Q: An arginine juts from one helix of the target, a Clp R domain-containing protein from Cyanophyceae, beside a patch of hydrophobic side chains. The binder is a nanobody, and both chains are numbered sequentially.

Target: MLAQGESRHLRHNFVGTEQILLGLIAEGTSIAAITLNRHKVNLKNARIEVERIIGRGSDNVAEEIPFTPRAKQLLELSKKEADELGHNYVGTEHLLLGLIREGDGVGVKVLKKLGVDLQRLRNLVLRTISS

Starting binder: QVQLQESGGGLVQAGGSLRLSCAASGSTSGIVISGWYRQAPGKLRELVAAIFGDGVAVYADSVKGRFTISRDNAKNTVYLQMNSLKAEDTAVYYCNADKYASGNRYNYWGQGTQVTVSS

Computed backbone of the complex, before any changes:
């Protein structure tokens, strides 16, 4: 839902890993959003980098926008991350872990361009959600 | 299972200071992040500051250098020291805590405390 809203904002026809990243940040109370903020990633700087990489799309975007193959793989890896942790749900923290694990999409390229060390980000997420 | 109670809000002149407190009660073990958010009329709620279990803090750009989040574990209380207050800091401030237990995540909000900065 939030990722599809970000795609409409940039007027793109597909939900890619970058739109999932923007949706995670836009859900501002989430573990993903706060851990990304600790690594100096916010919605403003992330939107700028997404637009630089993929540009703004054309007008008229469908109300329901399909996911790219990489975004679908991210979602499946997120379920795998939750399962490996023994968690009974898939939350934003698992989506962020899945994004990192997918490794090659535009979402990860945005994080790298913003200076994020993906291994350190993964370690922070895992350390944060261990009680 | 966790109750959060904010205090310390009020009316203050620009340039002044306030300290907000958020006392946590109930089953507080397992809280991994605590934070402060604010919402001005007609705007979305935004992060102000958060503190991780290891003591590292993050801040919104608009408050860096002016606000400090801290924690007193003995009192289960998180503080927001707000210095050099500006009119644009006027908002309702909410305390938030994230807890992990038994493979699940729980998120708790306080009821909010008003901060009004007059010029």
């Amino acid at each position: 839902m939030l990722a599809q809203g970000e795609s409409r904002h940039l007027r793109h026809n597909f939900v890619g890993t970058e739109q999932i990243l923007l949706g995670l940040i836009a859900e501002g109370t989430s573990i993903a959003a706060i851990t990304l903020n600790r690594h100096k990633v916010n919605l403003k700087n992330a939107r700028i980098e997404v637009e630089r990489i993929i540009g703004r799309g054309s007008d008229n975007v469908a109300e329901e926008i399909p996911f790219t193959p990489r975004a679908k793989q991210l979602l499946e890896l997120s379920k795998k991350e939750a399962d490996e942790l023994g968690h009974n749900y898939v939350g934003t923290e698992h989506l962020l872990l899945g994004l990192i694990r997918e490794g090659d999409g535009v979402g990860v390229k945005v994080l790298k361009k913003l200076g994020v060390d993906l291994q350190r980000l993964r370690n922070l997420v895992l350390r944060t959600i261990s009680s | 299972q966790v109750q959060l109670q904010e205090s310390g809000g009020g009316l203050v002149q620009a340039g002044g200071s306030l300290r907000l407190s958020c006392a946590a009660s109930g089953s507080t073990s397992g809280i991994v992040i605590s934070g402060w958010y604010r919402q001005a009329p007609g705007k979305l709620r935004e992060l102000v500051a958060a503190i991780f279990g290891d003591g590292v803090a993050v801040y919104a750009d608009s408050v860096k250098g002016r606000f400090t989040i801290s924690r007193d574990n003995a009192k289960n209380t998180v503080y927001l020291q707000m210095n050099s207050l500006k009119a644009e800091d006027t908002a309702v401030y909410y305390c938030n805590a994230d807890k992990y237990a038994s493979g699940n995540r729980y998120n708790y909000w306080g009821q909010g405390t008003q901060v009004t900065v007059s010029s």

How do they meet?

A: Every structure and binding effect here is inferred by computation, not observed. The arginine is target R38. The binder's CDR2 lies against it and the hydrophobic patch, CDR1 reaches the target's C-terminal end, and CDR3 runs past target I31, N88, Y89 and E93. Each candidate is compared with the parent, the best design so far.

Q: Binder D98, in CDR3, rests against target I31. If D98N were made, would predicted binding suffer?

A: No, predicted binding actually improves, and this becomes the parent. N98 still touches I31, while binder R105 gains contact with I31 and a salt bridge to target E93. Removing a nearby negative charge may free that arginine to pair with the target.

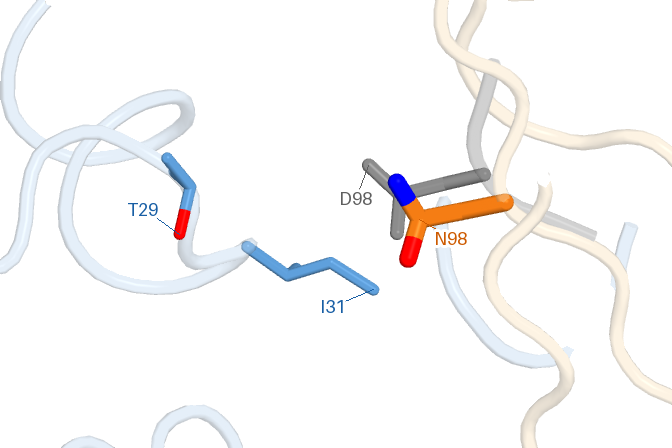
D98N beside target T29 and I31, with the old side chain gray, the new one orange and target residues blue. Only one of the repeated predictions is pictured each time, with dashes for its possible hydrogen bonds; a bond that most other predictions lack is treated as absent in the text.

Q: Binder G53, in CDR2, has no steady target contact. Is G53S expected to make a weaker binder?

A: Not weaker, just about equivalent in the predictions, so the parent stays. S53 hydrogen-bonds to target S131, but binder R105 loses its salt bridge, perhaps offsetting the gain.

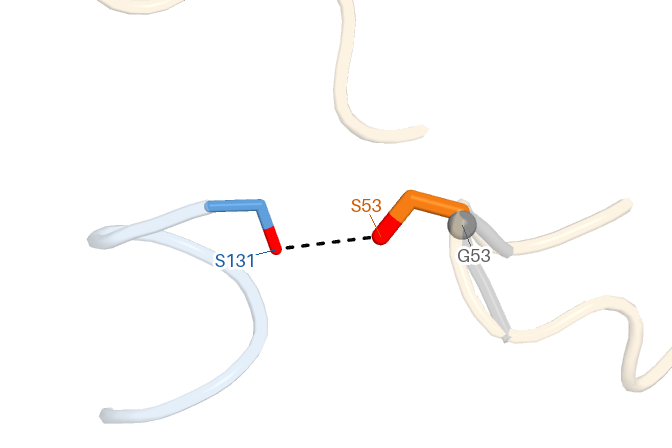
G53S with target S131.

Q: Binder R105, in CDR3, touches target I31 and Y89 and pairs with E93. Is R105T predicted to give a better or a worse binder?

A: A worse one, as modelled. T105 keeps I31 and hydrogen-bonds to E93, but gives up Y89 and the salt bridge. Hydrogen bonds appear elsewhere while some packing disappears, including binder Y100 against I31. A short, neutral side chain seems a poor replacement for a long, positive one.

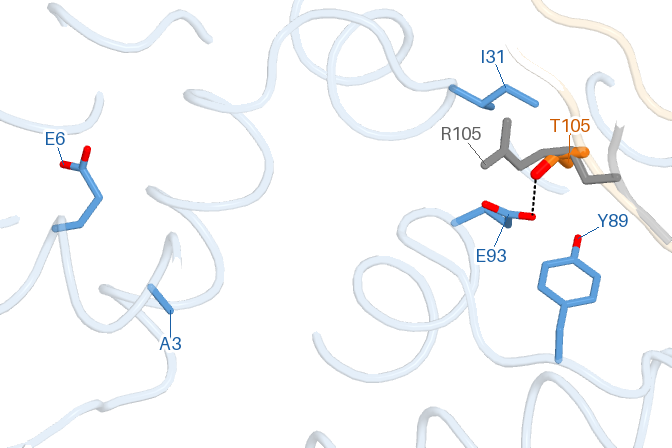
R105T with target I31, Y89 and E93.

Q: Binder G30, in CDR1, grazes target S131. Binder Y100, in CDR3, contacts target I31, H87 and I129 and hydrogen-bonds to E93. Does G30M+Y100T reduce the computed affinity?

A: Yes, predicted affinity falls sharply. M30 settles against S131, but T100 only brushes I129 and S131, and binder N98 leaves I31. Losing the tyrosine's contacts may contribute, though the two substitutions are not separated.

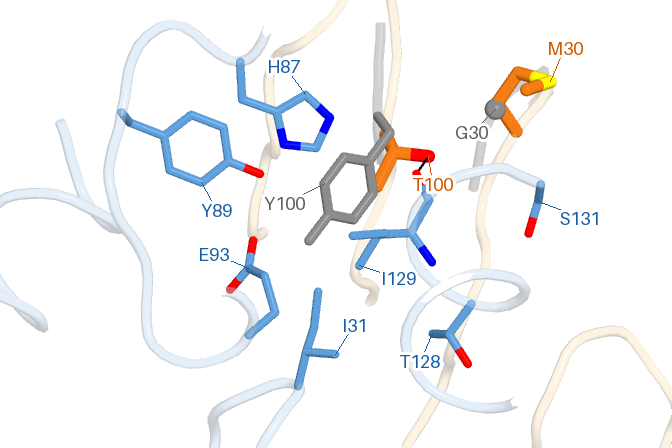
G30M+Y100T with target I31, H87, E93, I129 and S131.

Q: Would G30L alone, at that same glycine near target S131, compromise the modelled hold?

A: Unlikely; the predicted hold stays about the same, and the parent is kept. L30 finds no lasting partner, and binder I33 and R105 slip off target I31 at little apparent cost.

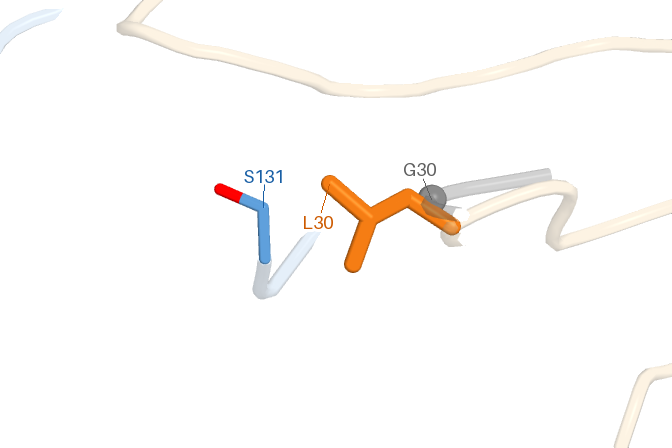
G30L with target S131.

Q: Binder Y100 reaches target I31, H87, E93 and I129, and G103, also in CDR3, makes a backbone-to-backbone hydrogen bond with target N88. Is Y100R+G103R predicted to bind more weakly than the parent, or more strongly?

A: Much more weakly, according to the prediction. It finds no reliable placement for the binder, so no new contacts can be read. Two bulky, positive side chains may be hard to accommodate, but either could be responsible.

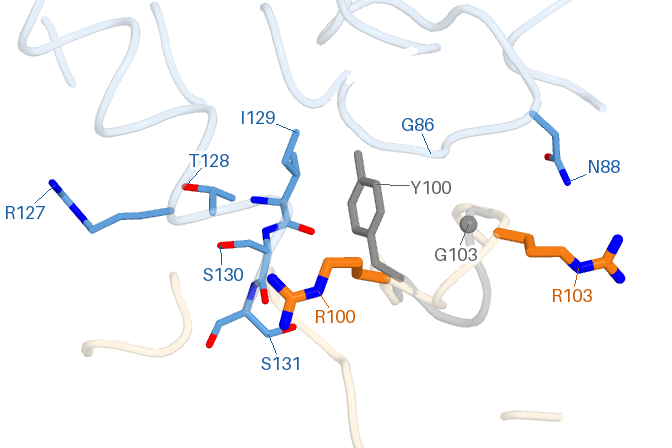
Y100R+G103R laid onto the parent's pose, near target G86, N88, I129 and S131.

Q: Binder N98 touches target I31, and R105 contacts I31, Y89 and E93. If N98F+R105K were made, would modelled binding suffer?

A: No, it is predicted to improve, and both substitutions enter the parent. F98 lies against target S30 and I31. K105 leaves I31 but rests along Y89 and E93, keeping the salt bridge. Plausibly the ring covers the hydrophobic I31 while lysine supplies the charge, though their shares of the gain are unknown.

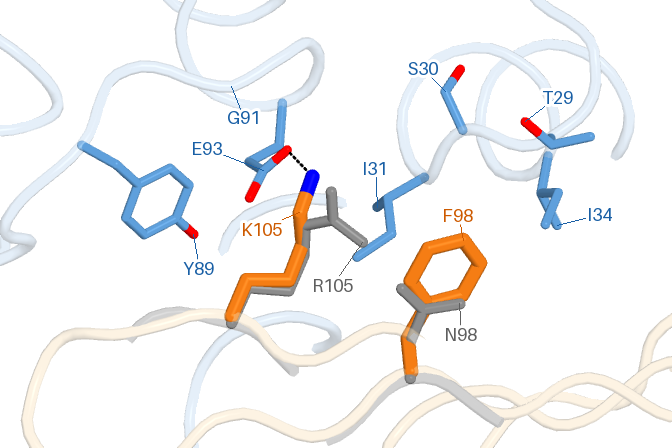
N98F+R105K with target S30, I31, Y89 and E93.

Q: Binder G30 now has no steady contact, while F52, in CDR2, sits among target I34, T35, R38, L124 and T128. Is G30S+F52G expected to make a weaker binder?

A: Yes, far weaker by prediction, with no trustworthy arrangement of the complex. Position 30 accepted leucine earlier, so suspicion falls on removing the ring that fills this largely hydrophobic patch, although F52G is not tried alone.

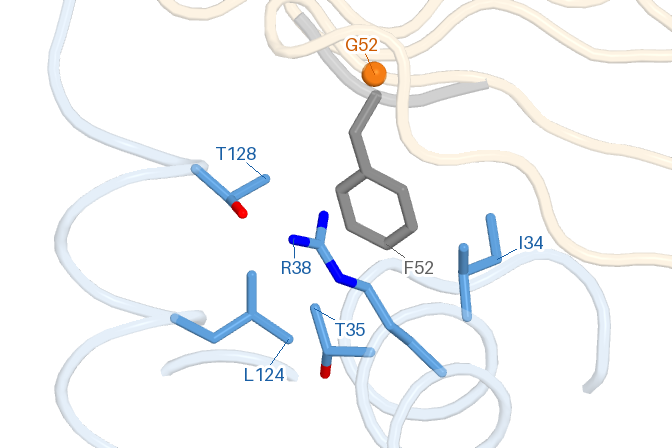
F52G laid onto the parent's pose, among target I34, T35, R38, L124 and T128.

Q: Binder T28, in CDR1, has no regular partner, and N107, in CDR3, just brushes target T29. Is T28I+N107S better or worse?

A: Neither; predicted binding stays comparable, and the parent stands. Neither new residue engages the target, as suits positions outside the main interface.

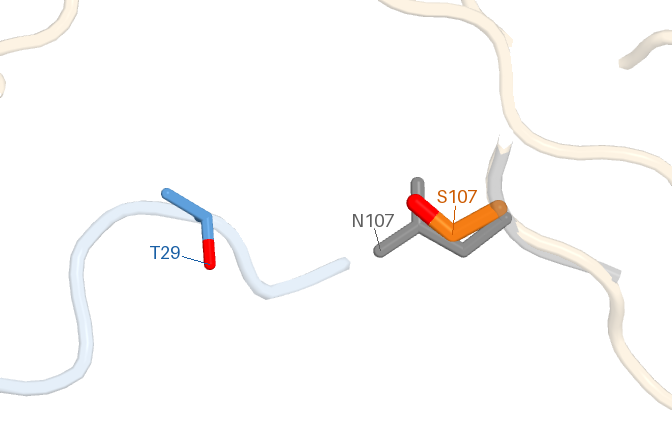
N107S with target T29.

Q: Binder D54, in CDR2, forms a salt bridge with target R38, and Y100 still meets I31, H87, E93 and I129. Does D54G+Y100G reduce predicted affinity?

A: Yes, the expected loss is large, and the binder cannot be placed with confidence. A charge pair and a large side chain vanish together, and two glycines may loosen the loops, so the cost of each is unclear.

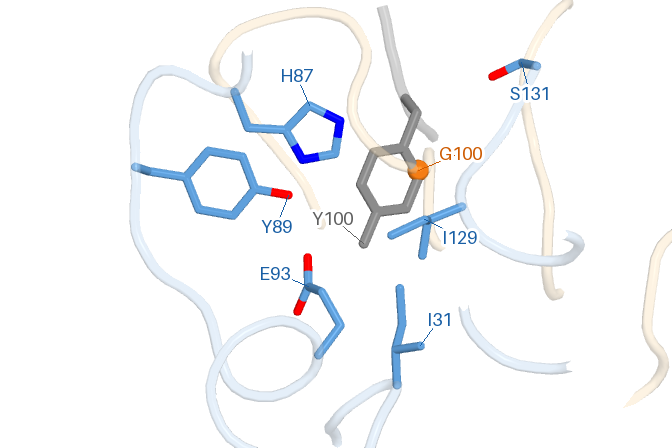
Y100G laid onto the parent's pose, with target I31, H87, E93 and I129.

Q: Binder F98 lies against target S30 and I31. Would F98T be expected to compromise the hold?

A: Yes, the predicted hold loosens. T98 keeps I31 but not S30, and framework residue W109 loses target T29, although binder V32 gains S131. This single substitution suggests that the broad ring covers this surface better than a small polar side chain.

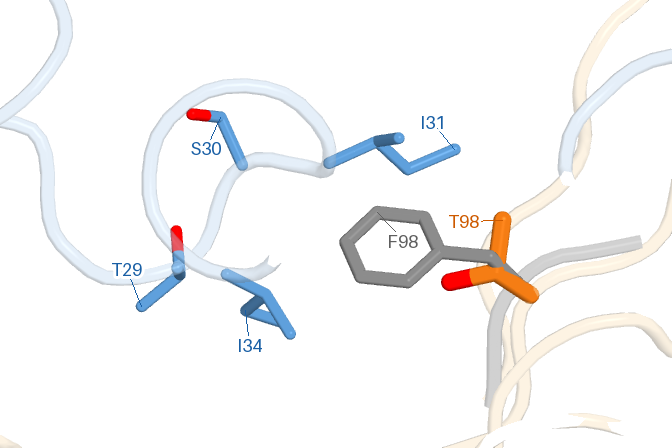
F98T with target T29, S30 and I31.

Q: Binder V58, in CDR2, leans on target N37 and R38, and Y100 spans I31, H87, E93 and I129. Would predicted binding be weaker or stronger with V58A+Y100H?

A: Far weaker, as computed, and no dependable binding position emerges. Alanine offers less surface and histidine is smaller and more polar than tyrosine, so either could contribute.

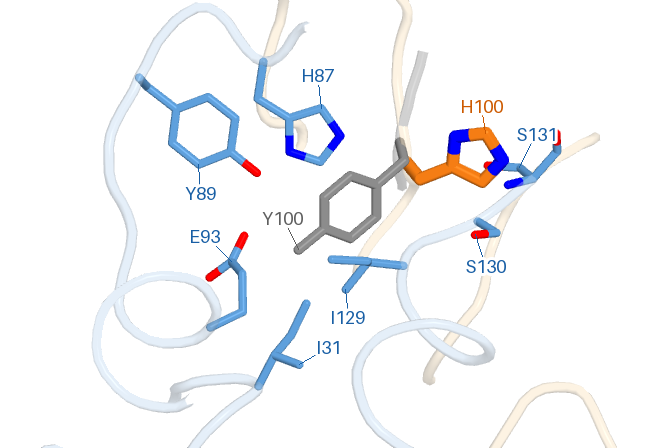
Y100H laid onto the parent's pose, with target I31, H87, E93 and I129.

Q: Binder Y100 has a hydrogen bond to target E93 alongside its packing. If only Y100F were made, would computed binding suffer?

A: Yes, severely in the prediction, which no longer settles on a credible complex. Only the hydroxyl is removed, so a ring here may need that polar link to E93. This does not show that every kind of side chain needs it.

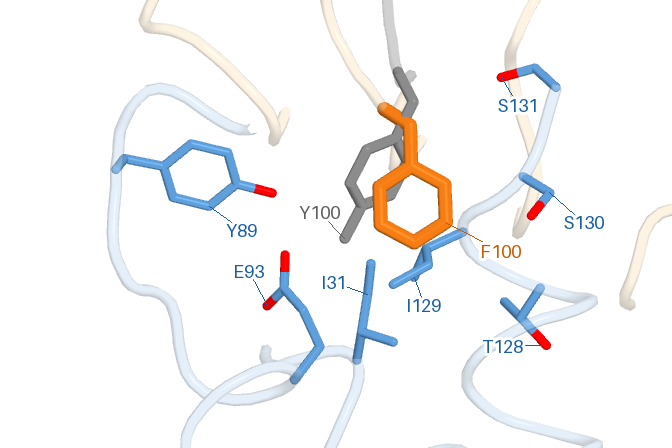
Y100F laid onto the parent's pose, with target I31, Y89, E93 and I129.

Q: Binder G103 bonds to the backbone of target N88, and K105 contacts Y89 and pairs with E93. Is G103D+K105R expected to make a weaker binder?

A: Yes, a weaker one is predicted. D103 hydrogen-bonds to N88, but the backbone pairing is gone. R105 keeps the salt bridge and trades Y89 for I31. Glycine's flexibility may permit the backbone pairing, though the arginine could also carry some of the cost.

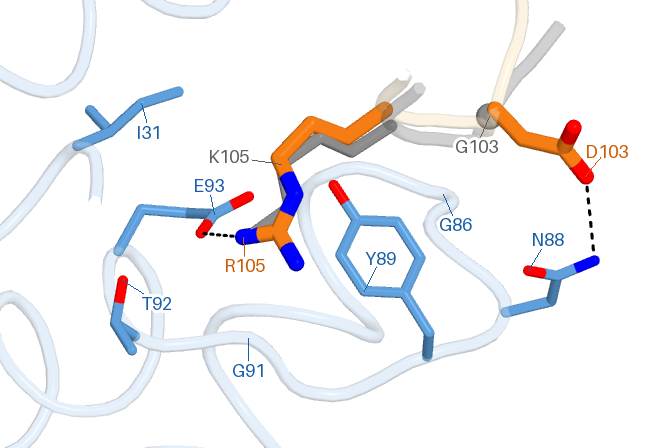
G103D+K105R with target I31, N88, Y89 and E93.

Q: Binder I33, in CDR1, touches target I31, I34 and T128, and Y100 contacts I31, H87, E93 and I129. Is I33L+Y100I better or worse?

A: A better binder, as computed, and it becomes the parent. L33 keeps I31 and I34, I100 retains only I129, and binder L33 and V32 both lack the earlier contact with T128. These losses don't explain the gain. A compact hydrophobic side chain may suit I129, or leucine may seat the binder better, but neither is isolated. The hydrogen bond from position 100 to E93 is evidently dispensable in this combination.

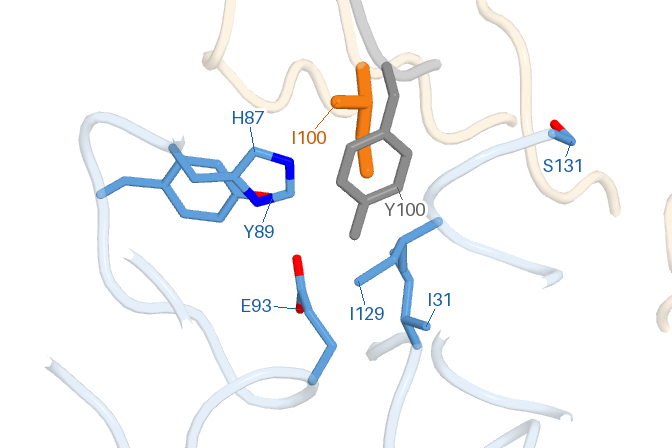
Y100I with target I31, H87, E93 and I129.

Q: Binder G53 has no steady contact, and N107 skims target T29. Does G53S+N107S reduce the modelled affinity?

A: No, predicted affinity stays roughly as it is, and so does the parent. S53 again hydrogen-bonds to target S131, while S107 makes no lasting contact. An exposed bond at the chain's end may be worth little, since water competes for it.

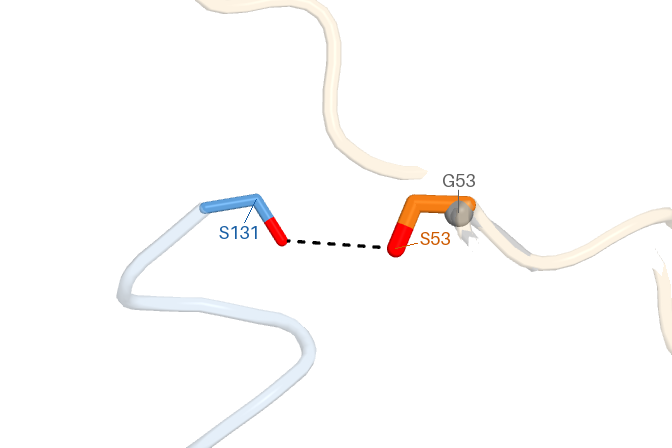
G53S with target S131.

Q: Neither binder S34, in CDR1, nor A57, in CDR2, steadily touches the target. Would S34M+A57G be expected to compromise the hold?

A: Yes, the modelled hold weakens greatly. Neither new residue engages the target, yet the binder shifts and its F98 loses target T29. The effect is presumably indirect: methionine might crowd neighboring binder residues, or glycine might loosen CDR2.

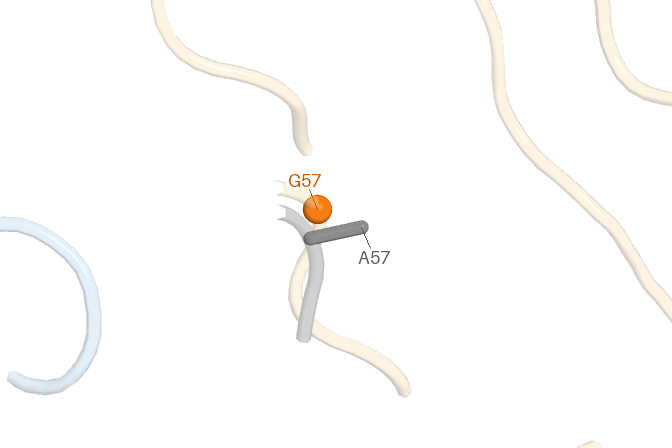
A57G with the parent laid onto the new pose and no target residue close enough to draw.

Q: Binder T28 has no steady partner on the target. Is T28I alone predicted to bind more weakly than the parent, or more strongly?

A: Probably neither; the two are predicted to be roughly equal, and the parent stays. I28 also makes no lasting contact, so its extra hydrophobic surface seems to go unused.

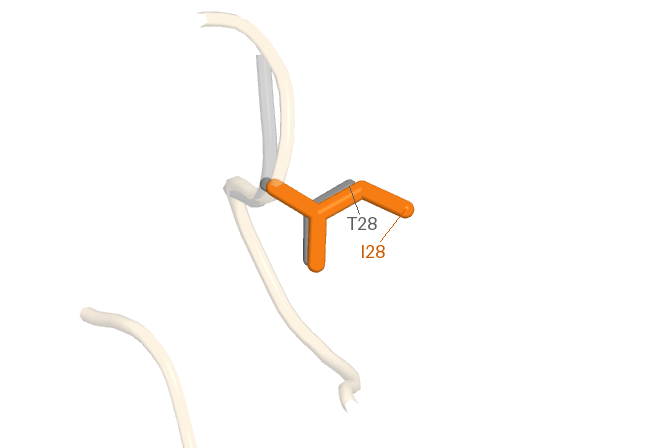
T28I, with no target residue close enough to draw.

Q: Which design comes out best overall?

A: The one carrying I33L+D98F+Y100I+R105K relative to the start. It is predicted to bind far better than the starting nanobody, with moderate confidence in the modelled interface.

Final binder: QVQLQESGGGLVQAGGSLRLSCAASGSTSGIVLSGWYRQAPGKLRELVAAIFGDGVAVYADSVKGRFTISRDNAKNTVYLQMNSLKAEDTAVYYCNAFKIASGNKYNYWGQGTQVTVSS

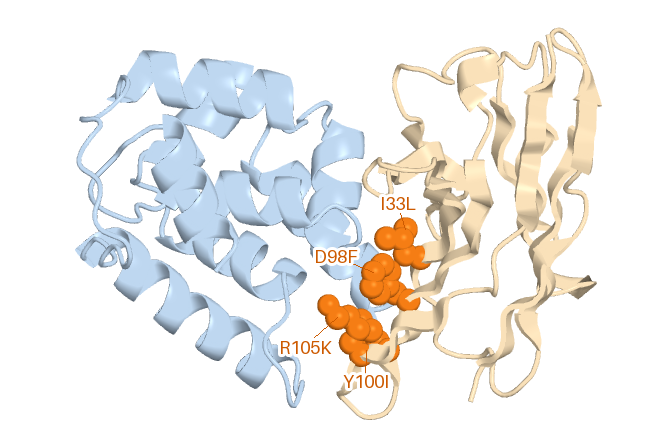
The whole final complex, with the target pale blue, the binder pale orange and the side chains that differ from the start as orange spheres.

Q: What does this target want from a binder?

A: The predictions favor hydrophobic cover with a salt bridge on either side. Binder F52 fills the patch around target I34 and L124, L33 meets I31 and I34, and a broad ring at 98 covers T29, S30 and I31, with framework Y37 and W109 also against T29. On one side, binder D54 pairs with target R38, flanked by V56 and V58, though these are never changed singly. On the other, a long positive residue at 105, lysine in the best design, pairs with target E93, and G103 allows a backbone bond to N88.

Position 100 is selective. The predictions favor tyrosine or, alongside L33, isoleucine against target I129. Phenylalanine fares badly there, as do the pairs containing threonine, arginine, glycine or histidine. The predictions also argue against threonine at 98 or 105, and for caution in removing the ring at 52, replacing G103, or altering S34 and A57, which may shape the interface without touching the target. The substitutions tried at binder positions 28, 30, 53 and 107 offer no clear predicted gain.